# Shaping a minibinder for an FrmR family regulator

The target is a DNA-binding transcriptional regulator of the FrmR family, from Actinomycetota. Its binding site lies on helices and mixes hydrophobic side chains with polar and charged ones.

Target sequence: MHGYTDNKDDHLRRLRRIEGQVRGLARMVENDEYCIDVLTQISAATRALQSVSLNLLDEHLKHCVSQAVAEGGTTADDKIAEASNAIARLVRS

Starting minibinder, 88 residues: MSEFERIVRENIRKLLRIGRMIAEINRMAKSSKTKRLLVERFRSALDAIKQYMEEIGEPTDVLDYKKSSITDADDMEALLDKVEERLR

Modelled complex:
């Protein structure tokens, strides 16, 4: 997958922070913390993971557009289809 | 503002940017089939924005649009402008 490697260190930093959130979540469960507090932490971690996903999608789409502009023609259509499929995989209602 | 709300607002901004990219890609597409597919993807992005807005208590009436009114990139950008104005 091309389109996301330009910010690898930022992506890893965000993922490592989420890893810490999940480890903290595991400790909350181990210590029998209140259920609602656990669910709240799960929601926060979920939204943080979605944030990383959106960053990756944004970088991928920029790459697809850049390649479509540079190449043109039917190759541009292939990159546009790739972008559409990536959007479908990551965006939900 | 809570950390949860901050993250969700950040996600909304990212989806708005993605919506702009969908419009740009729609202008580049040559096939009407591909253009229609991108309109569907744009609507999915708006649905995700609406869900995020609901999670942080933002009014979502700006997203009560008629689906048939979004047919091309100009329509997409006009709606995104309205949403961004509401969230400023």
């Amino acid at each position: 997958m091309h389109g996301y490697t330009d910010n690898k260190d930022d992506h890893l930093r965000r993922l490592r922070r989420i890893e810490g959130q999940v480890r903290g979540l595991a400790r909350m469960v181990e210590n029998d913390e209140y259920c609602i507090d656990v669910l709240t932490q799960i929601s926060a971690a979920t939204r943080a993971l979605q944030s990383v996903s959106l960053n990756l999608l944004d970088e991928h789409l920029k790459h697809c557009v850049s390649q479509a502009v540079a190449e043109g023609g039917t190759t541009a259509d292939d990159k546009i289809a790739e972008a559409s499929n990536a959007i479908a995989r990551l965006v939900r209602s | 503002m809570s950390e949860f709300e901050r993250i969700v607002r950040e996600n909304i901004r990212k989806l708005l940017r993605i919506g702009r990219m969908i419009a740009e890609i729609n202008r580049m597409a040559k096939s009407s089939k591909t253009k229609r597919l991108l309109v569907e993807r744009f609507r999915s992005a708006l649905d995700a924005i609406k869900q995020y807005m609901e999670e942080i208590g933002e009014p979502t009436d700006v997203l009560d649009y008629k689906k048939s009114s979004i047919t091309d990139a100009d329509d997409m950008e006009a709606l995104l402008d309205k949403v961004e104005e509401r969230l400023r």

The binder's helix 1 runs from target Arg47 past Leu54 and Asp58 to Val65, while helix 2 reaches both target Arg47 and the region around Ser84. All structures and outcomes here come from a prediction model, and real binding may differ.

Each design is compared with the parent, meaning the best design so far. Mutations are always in the binder, and target residues are marked as such. Because the mutations come in pairs, an outcome can seldom be assigned to either one.

## The surface around target Arg47 and Leu54

Design 1: what does p.Ile7Val + p.Leu15Ala do? Both residues are on helix 1, where Ile7 rests against target Arg47 and Leu15 against target Leu54.

Result: Predicted binding is greatly reduced, and the model cannot place the binder reliably. Both side chains shrink, so lost hydrophobic packing is a plausible cause.

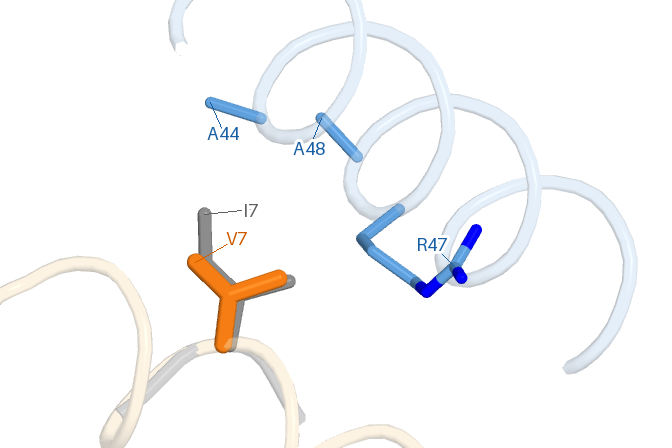
p.Ile7Val, overlaid on the parent's pose near target Ala44, Arg47 and Ala48, with the old side chain gray, the new one orange and target residues blue. Each close-up shows one of several predicted models, with close polar atoms joined by dashes; the description keeps to bonds found in a majority of the models.

Design 2: how does p.Leu37Gln + p.Tyr52Lys fare? On helix 2, Leu37 grazes target Ser84, while Tyr52 lies against target Arg47 and hydrogen-bonds to Gln50.

Result: The design is far inferior by the score and has no dependable pose. Replacing an aromatic ring with a positive charge beside an arginine may be costly, although Gln37 could also contribute.

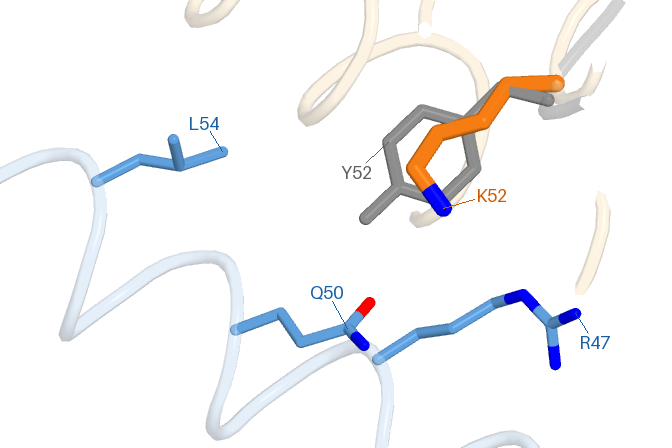
p.Tyr52Lys with target Arg47, Gln50 and Leu54.

Design 3: what follows from p.Lys14Phe + p.Lys30His? Lys14 on helix 1 hydrogen-bonds to target Ser51 and Asn55 and packs against Leu54, with the like-charged target Arg14 nearby. Lys30, in a loop, only brushes target Asp77.

Result: Predicted binding is sharply reduced, again with the binder's placement uncertain. A rigid ring may suit this partly polar spot poorly, but there are no reliable contacts to confirm it.

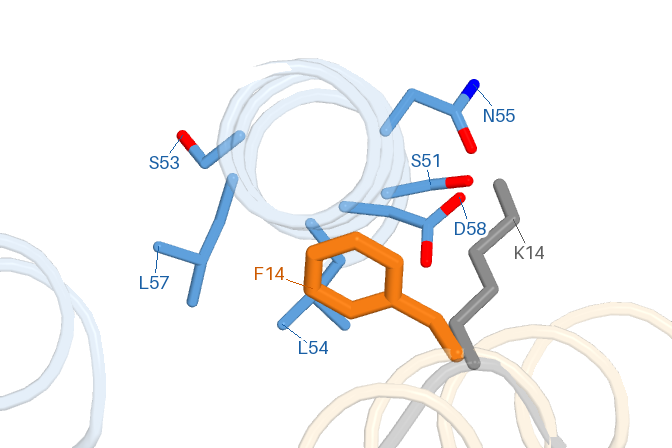
p.Lys14Phe, overlaid on the parent's pose near target Ser51, Leu54, Asn55 and Asp58.

Design 4: what about p.Lys14Leu + p.Leu15Ile? Both original residues touch target Leu54, and Lys14 adds its hydrogen bonds to target Ser51 and Asn55.

Result: Predicted binding is essentially unchanged, so the starting design remains the parent. Leu14 packs against target Leu54 and Asn55, and Ile15 keeps the Leu54 contact. Relief from repulsion by target Arg14 may offset the lost hydrogen bonds.

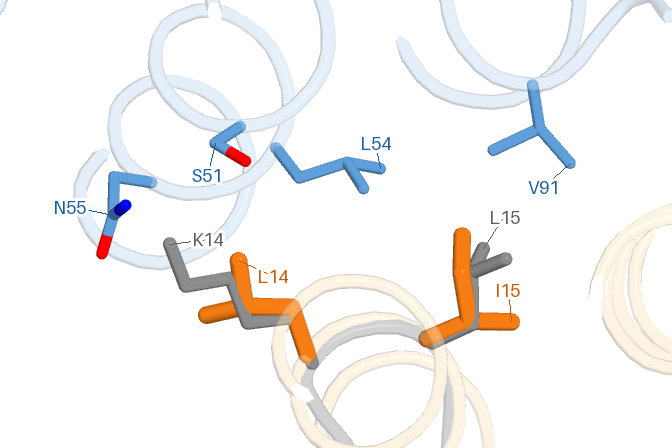
p.Lys14Leu + p.Leu15Ile with target Ser51, Leu54, Asn55 and Val91.

## Target Asp58, Ser84 and the flanking contacts

Design 5: what is the effect of p.Met21Arg + p.Leu37Pro? Met21 on helix 1 lies against target Leu61, Lys62 and Val65, and Leu37 has only its faint contact with target Ser84.

Result: This design is superior by the score and becomes the parent. Arg21 forms a salt bridge with target Asp58 while still packing against Leu61 and Lys62, which plausibly outweighs the nearby lysine's like charge. Pro37 hardly touches the target, but binder Leu38 and Arg41 now pack against target Ser84, so either mutation could be helping.

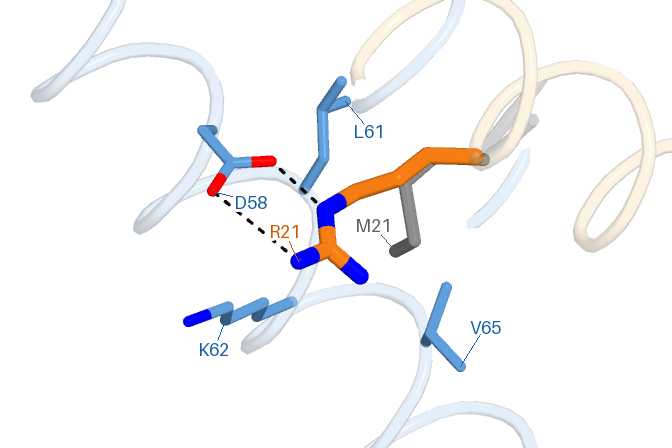
p.Met21Arg with target Asp58, Leu61, Lys62 and Val65.

Design 6: how does p.Phe4Asp + p.Leu38Asn compare? Phe4, early in helix 1, covers target Ser43, Ala44 and Arg47. Leu38 on helix 2 rests on target Ser84.

Result: Predicted binding is much reduced. Asp4 gains a salt bridge to target Arg47 and Asn38 a hydrogen bond to target Ser84, but binder Glu10 loses its salt bridge and Asn11 its hydrogen bonds. The new polar contacts apparently cannot make up for these losses and the missing hydrophobic packing.

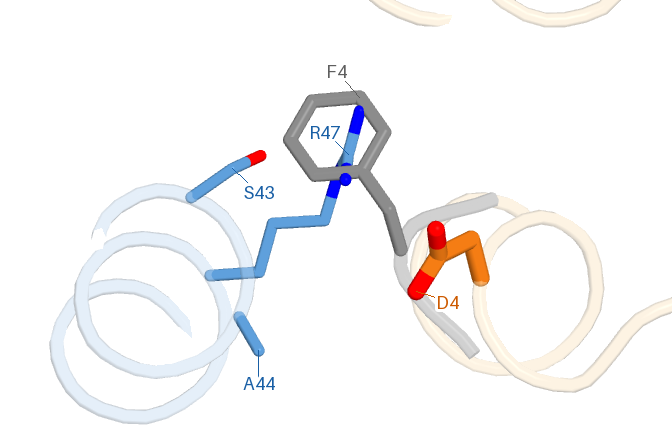
p.Phe4Asp with target Ser43, Ala44 and Arg47.

Design 7: what happens with p.Lys14Phe + p.Arg17Tyr? Lys14 hydrogen-bonds to target Ser51 and Asn55, and Arg17, one helical turn along, forms a salt bridge with target Asp58.

Result: The design is inferior by the score. Phe14 packs against target Ser51, Leu54 and Asn55, while Tyr17 scarcely reaches target Asp58. The rings probably give too little in return for the polar bonds they replace.

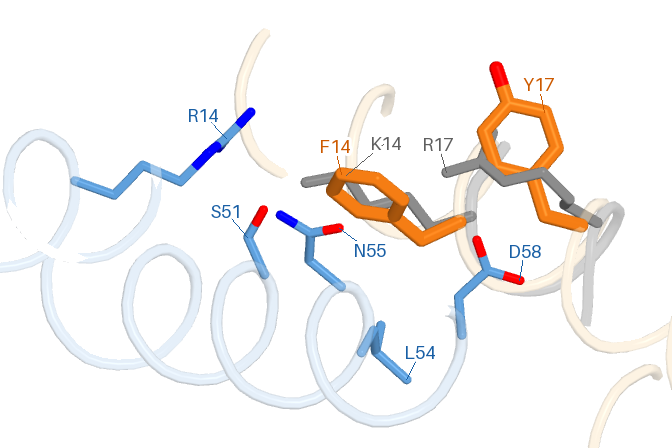
p.Lys14Phe + p.Arg17Tyr with target Arg14, Ser51, Leu54, Asn55 and Asp58.

Design 8: and p.Lys14Phe + p.Tyr52Ser? This changes Lys14, beside target Ser51 and Asn55, along with Tyr52, which contacts target Arg47 and Gln50.

Result: Predicted binding is reduced. Phe14 touches target Arg14, Ser51, Leu54 and Asn55, but Ser52 makes almost no contact, and binder Asn11 and Ile18 slip off target Leu54. Serine is probably too short to stand in for tyrosine, and the ring at 14 may disturb its neighbors.

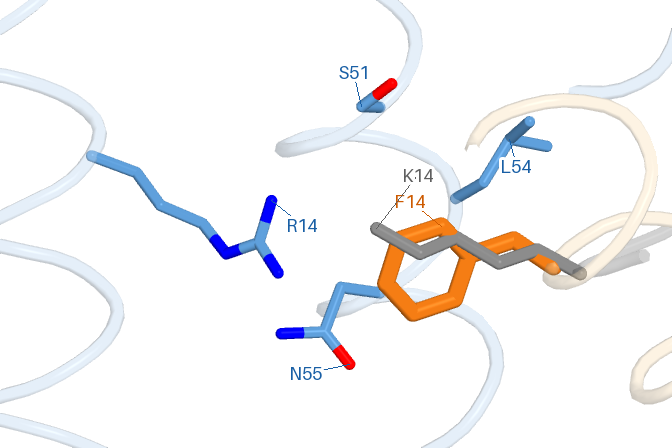
p.Lys14Phe with target Arg14, Ser51, Leu54 and Asn55.

Design 9: what comes of p.Leu15Phe + p.Leu38Tyr? Leu15 contacts target Leu54, and Leu38 contacts target Ser84.

Result: By the score, the design is far inferior. Yet Phe15 extends to target Leu90 and Val91, and Tyr38 packs against target Ile80, Ser84 and Ile87 and makes backbone hydrogen bonds. Binder Ile18 and Arg41 each lose a packing contact, hinting at crowding, but the contacts do not explain so large a drop.

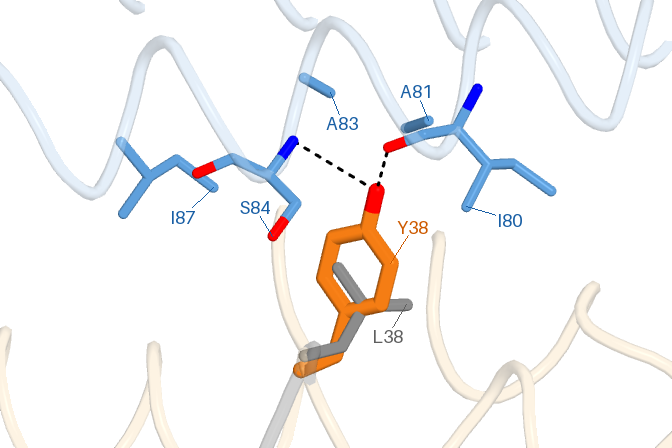
p.Leu38Tyr with target Ile80, Ala83, Ser84 and Ile87.

Design 10: what does p.Arg21Asn + p.Arg41Leu change? Arg21 holds the salt bridge to target Asp58. Arg41 on helix 2 hydrogen-bonds to target Ser84 and lies along Ile87 and Ala88.

Result: Predicted binding is about unchanged, and design 5 stays the parent. The pose shifts, with Asn21 hydrogen-bonding to target Asp58 and Leu41 packing against target Ile80, Ala83 and Ser84. These contacts seem to compensate, suggesting that neither arginine is indispensable.

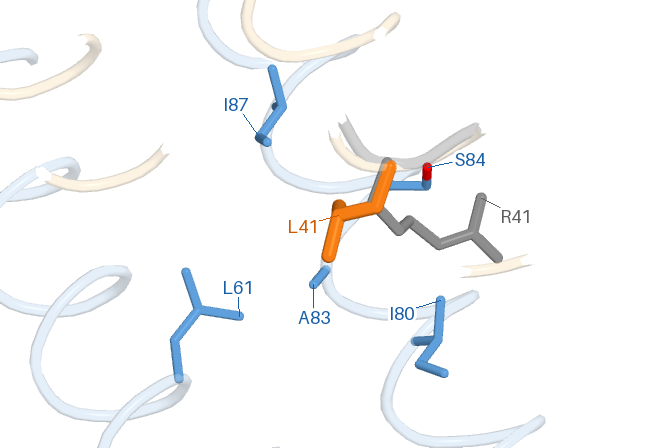
p.Arg41Leu with target Leu61, Ile80, Ala83, Ser84 and Ile87, the parent overlaid on the new pose.

Design 11: how does p.Arg21Lys + p.Ile25Val perform? Arg21 touches target Asp58, Leu61 and Lys62, and Ile25, further along helix 1, spans target Val65 and Ile80.

Result: These conservative changes leave predicted binding reduced. Lys21 keeps the salt bridge, whereas Val25 reaches target Ile80 but no longer Val65. The shorter hydrophobic side chain is a likely cause, though lysine may share the responsibility.

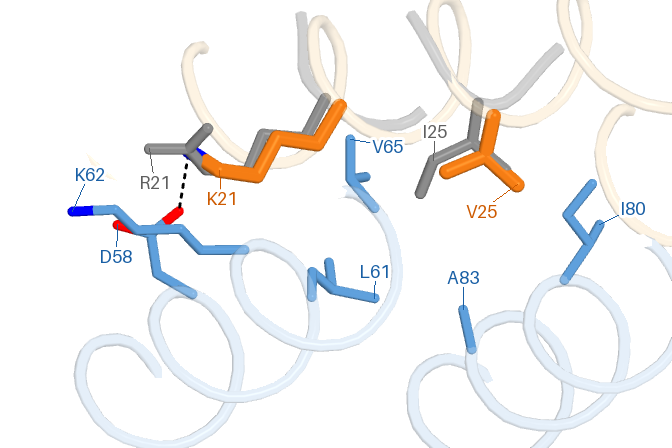
p.Arg21Lys + p.Ile25Val with target Asp58, Leu61, Lys62, Val65 and Ile80.

Design 12: what is the outcome of p.Lys14Ser + p.Pro37Tyr? Lys14 reaches target Ser51, Leu54 and Asn55, while Pro37 sits just at the edge of target Ser84.

Result: The design is inferior to the parent by the score. Ser14 retains only the target Leu54 contact, and Tyr37 adds next to nothing. Binder Asn11 and Arg41 each lose a hydrogen bond as well. Serine may offer neither lysine's reach nor leucine's packing.

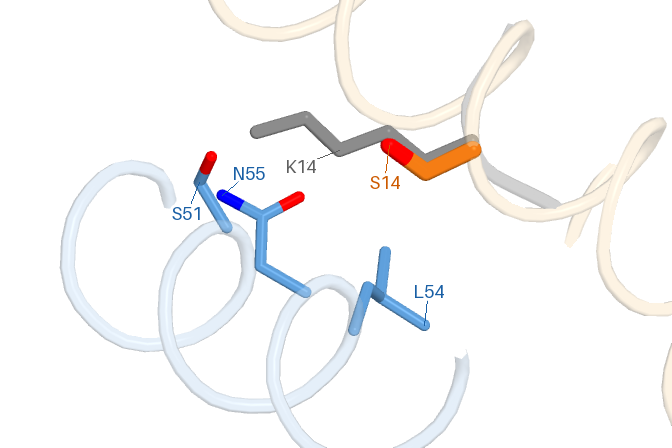
p.Lys14Ser with target Ser51, Leu54 and Asn55.

Design 13: what about p.Glu10Ala + p.Leu38Phe? Glu10 on helix 1 forms a salt bridge with target Arg14, and Leu38 lies against target Ser84.

Result: Predicted binding is reduced. Phe38 spreads over target Ile80, Ser84 and Ile87, but Ala10 makes no lasting contact, and binder Lys14 loses its hydrogen bond to target Asn55. The polar losses may outweigh the added packing, or a ring may fit poorly at 38, as design 9 also hints.

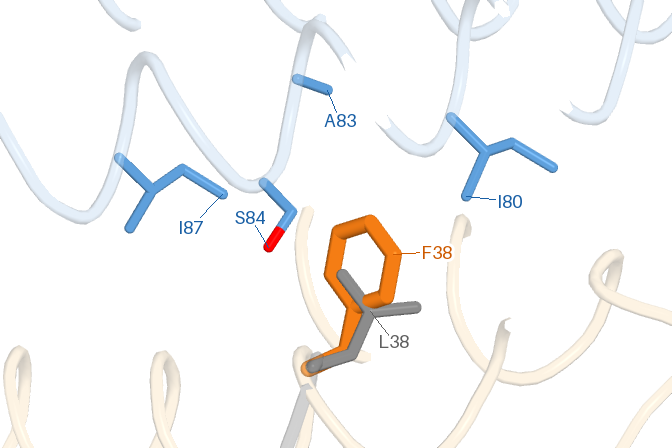
p.Leu38Phe with target Ile80, Ala83, Ser84 and Ile87.

## The target's C-terminal helix and the Ser51 patch

Design 14: what does p.Arg41Tyr + p.Asp72Thr bring? Arg41 contacts target Ser84, Ile87 and Ala88, while Asp72 is in a loop with no regular target contact.

Result: Predicted binding is improved, and this is the new parent. Tyr41 gives up the hydrogen bonds and packs against target Ile87, Ala88 and Val91, a hydrophobic patch that probably suits a ring. Binder Glu3 also gains a salt bridge to target Arg17. Thr72 stays clear of the target, though an indirect effect remains possible.

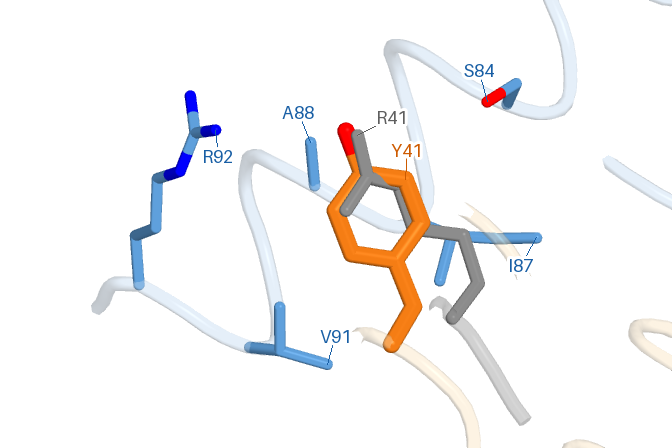
p.Arg41Tyr with target Ser84, Ile87, Ala88 and Val91.

Design 15: how does p.Asn11Trp + p.Tyr52Ser fare? Asn11 on helix 1 hydrogen-bonds to target Ser51 and the backbone of Arg47. Tyr52 contacts target Arg47 and Gln50.

Result: The score ranks this design as far inferior. Trp11 packs against target Arg47, Gln50 and Leu54 without those bonds, and Ser52 is nearly out of reach. Binder Ile7 and Val8 lose target Arg47, suggesting that the bulky ring disrupts a close fit.

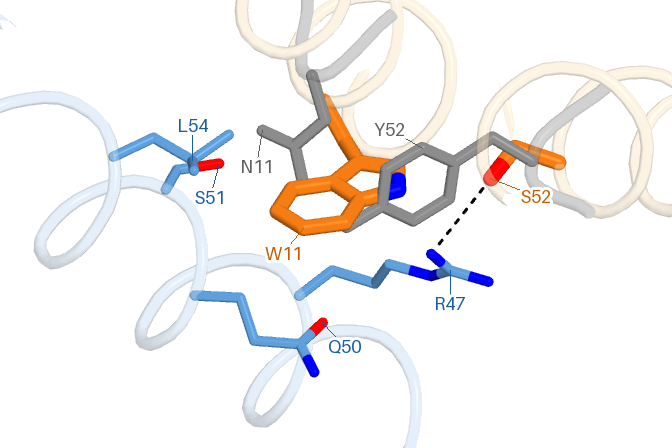
p.Asn11Trp + p.Tyr52Ser with target Arg47, Gln50, Ser51 and Leu54.

Design 16: what follows from p.Asn11Gln + p.Tyr41Met? Asn11 bonds to target Arg47 and Ser51, and Tyr41 covers target Ile87, Ala88 and Val91.

Result: Predicted binding is greatly reduced, and the pose shifts. Gln11 keeps the backbone bond but trades target Ser51 for Gln50, while Met41 settles against target Ile80, Ala83, Ser84 and Ile87. Since Leu41 was tolerated at a similar spot, the extra length at 11 is a reasonable suspect.

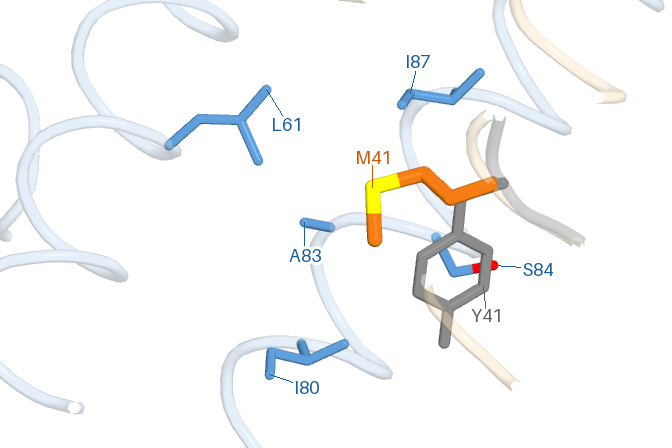
p.Tyr41Met with target Ile80, Ala83, Ser84 and Ile87, the parent overlaid on the new pose.

Design 17: what happens with p.Pro37Leu + p.Ser44Lys? On helix 2, Pro37 now has no stable target contact, and Ser44 touches target Val91.

Result: The design is superior by the score and takes over as parent. In a shifted pose, the restored Leu37 packs against target Asp77 and Ile80, while Lys44 hydrogen-bonds to target Ser84 and lies along Ala88. Binder Leu15 also reaches target Ile87. Helix 2 appears better seated, which may explain why leucine now makes contacts it lacked at the start.

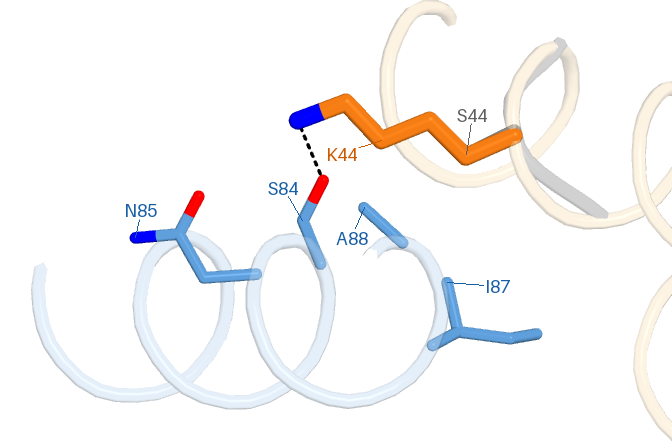
p.Ser44Lys with target Ser84, Asn85, Ile87 and Ala88, the parent overlaid on the new pose.

## Target Leu54 and the charges on either side

Design 18: what is the effect of p.Arg17Lys + p.Glu55Phe? In this pose Arg17 only grazes target Asp58, and Glu55 on helix 2 forms a salt bridge with target Arg47.

Result: Predicted binding is reduced. Lys17 gains a salt bridge to target Asp58, but Phe55 merely packs against target Arg47, and binder Ile22, Ile25 and Lys33 each lose a packing contact. The lost charge pair at 55 may matter more than the new one.

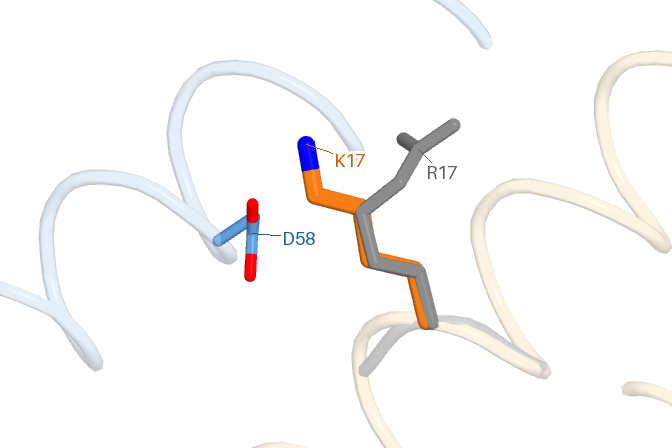
p.Arg17Lys with target Asp58.

Design 19: how does p.Lys14Met + p.Leu15Lys compare? Lys14 hydrogen-bonds to target Ser51 and Asn55, and Leu15 packs against target Leu54 and Ile87.

Result: It is far inferior by the score and adopts a different pose. Met14 lies against target Gln50 and Ser51, and Lys15 bonds to the backbone of target Val91 and Ser93. A charge at 15 is probably unwelcome between hydrophobic side chains.

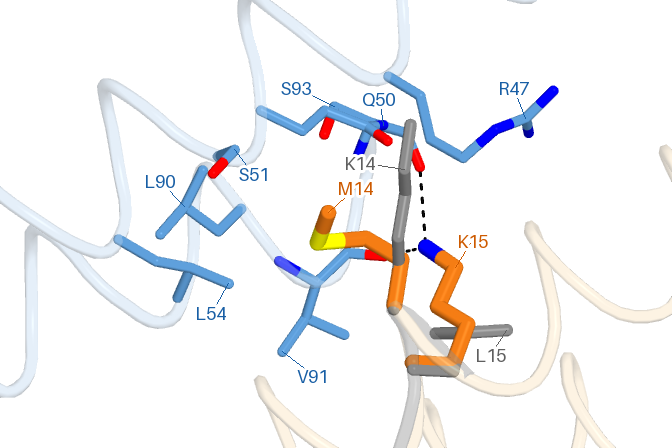
p.Lys14Met + p.Leu15Lys with target Gln50, Ser51, Leu54, Val91 and Ser93, the parent overlaid on the new pose.

## The whole interface

Design 17 is the best overall, far superior to the start by the score and with a confidently predicted interface. It carries p.Met21Arg + p.Arg41Tyr + p.Ser44Lys + p.Asp72Thr, with position 37 back at leucine.

Final sequence: MSEFERIVRENIRKLLRIGRRIAEINRMAKSSKTKRLLVEYFRKALDAIKQYMEEIGEPTDVLDYKKSSITTADDMEALLDKVEERLR

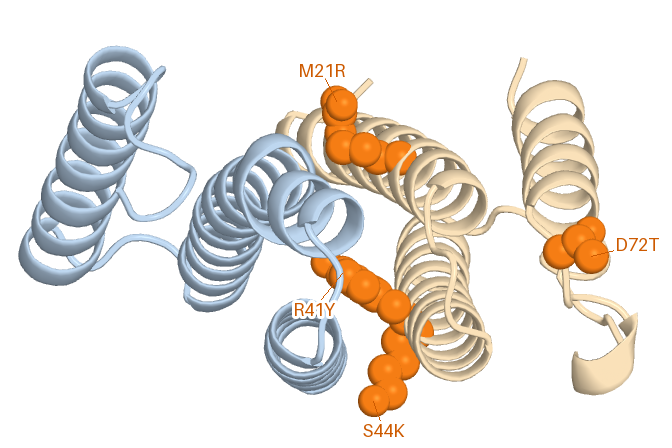
The final complex, with the target pale blue, the binder pale orange and side chains that differ from the start as orange spheres.

On binder helix 1, the predictions favor hydrophobic side chains at 4 and 7 against target Arg47, leucine or isoleucine at 15 against target Leu54, and isoleucine at 25 against target Val65. Asn11 seems to have the right length to bond with target Ser51. Position 14 accepts lysine, or leucine when paired with Ile15, and Arg21 complements target Asp58.

On helix 2, they favor Leu37 and Leu38 against target Ile80, Tyr41 across the target surface from Leu61 to Ile87, and Lys44 reaching target Ser84. Tyr52 and Glu55 supply a hydrogen bond to target Gln50 and a salt bridge to target Arg47.

Although the mutations were only tested in pairs, the predictions argue against rings at 11, 14, 15 and 38, charges at 4 and 15, smaller side chains at 7, 15, 25 and 52, and removing the glutamates at 10 and 55. Overall, they favor close hydrophobic packing bordered by well-placed polar bonds, with added bulk only where it leaves the neighboring contacts in good order.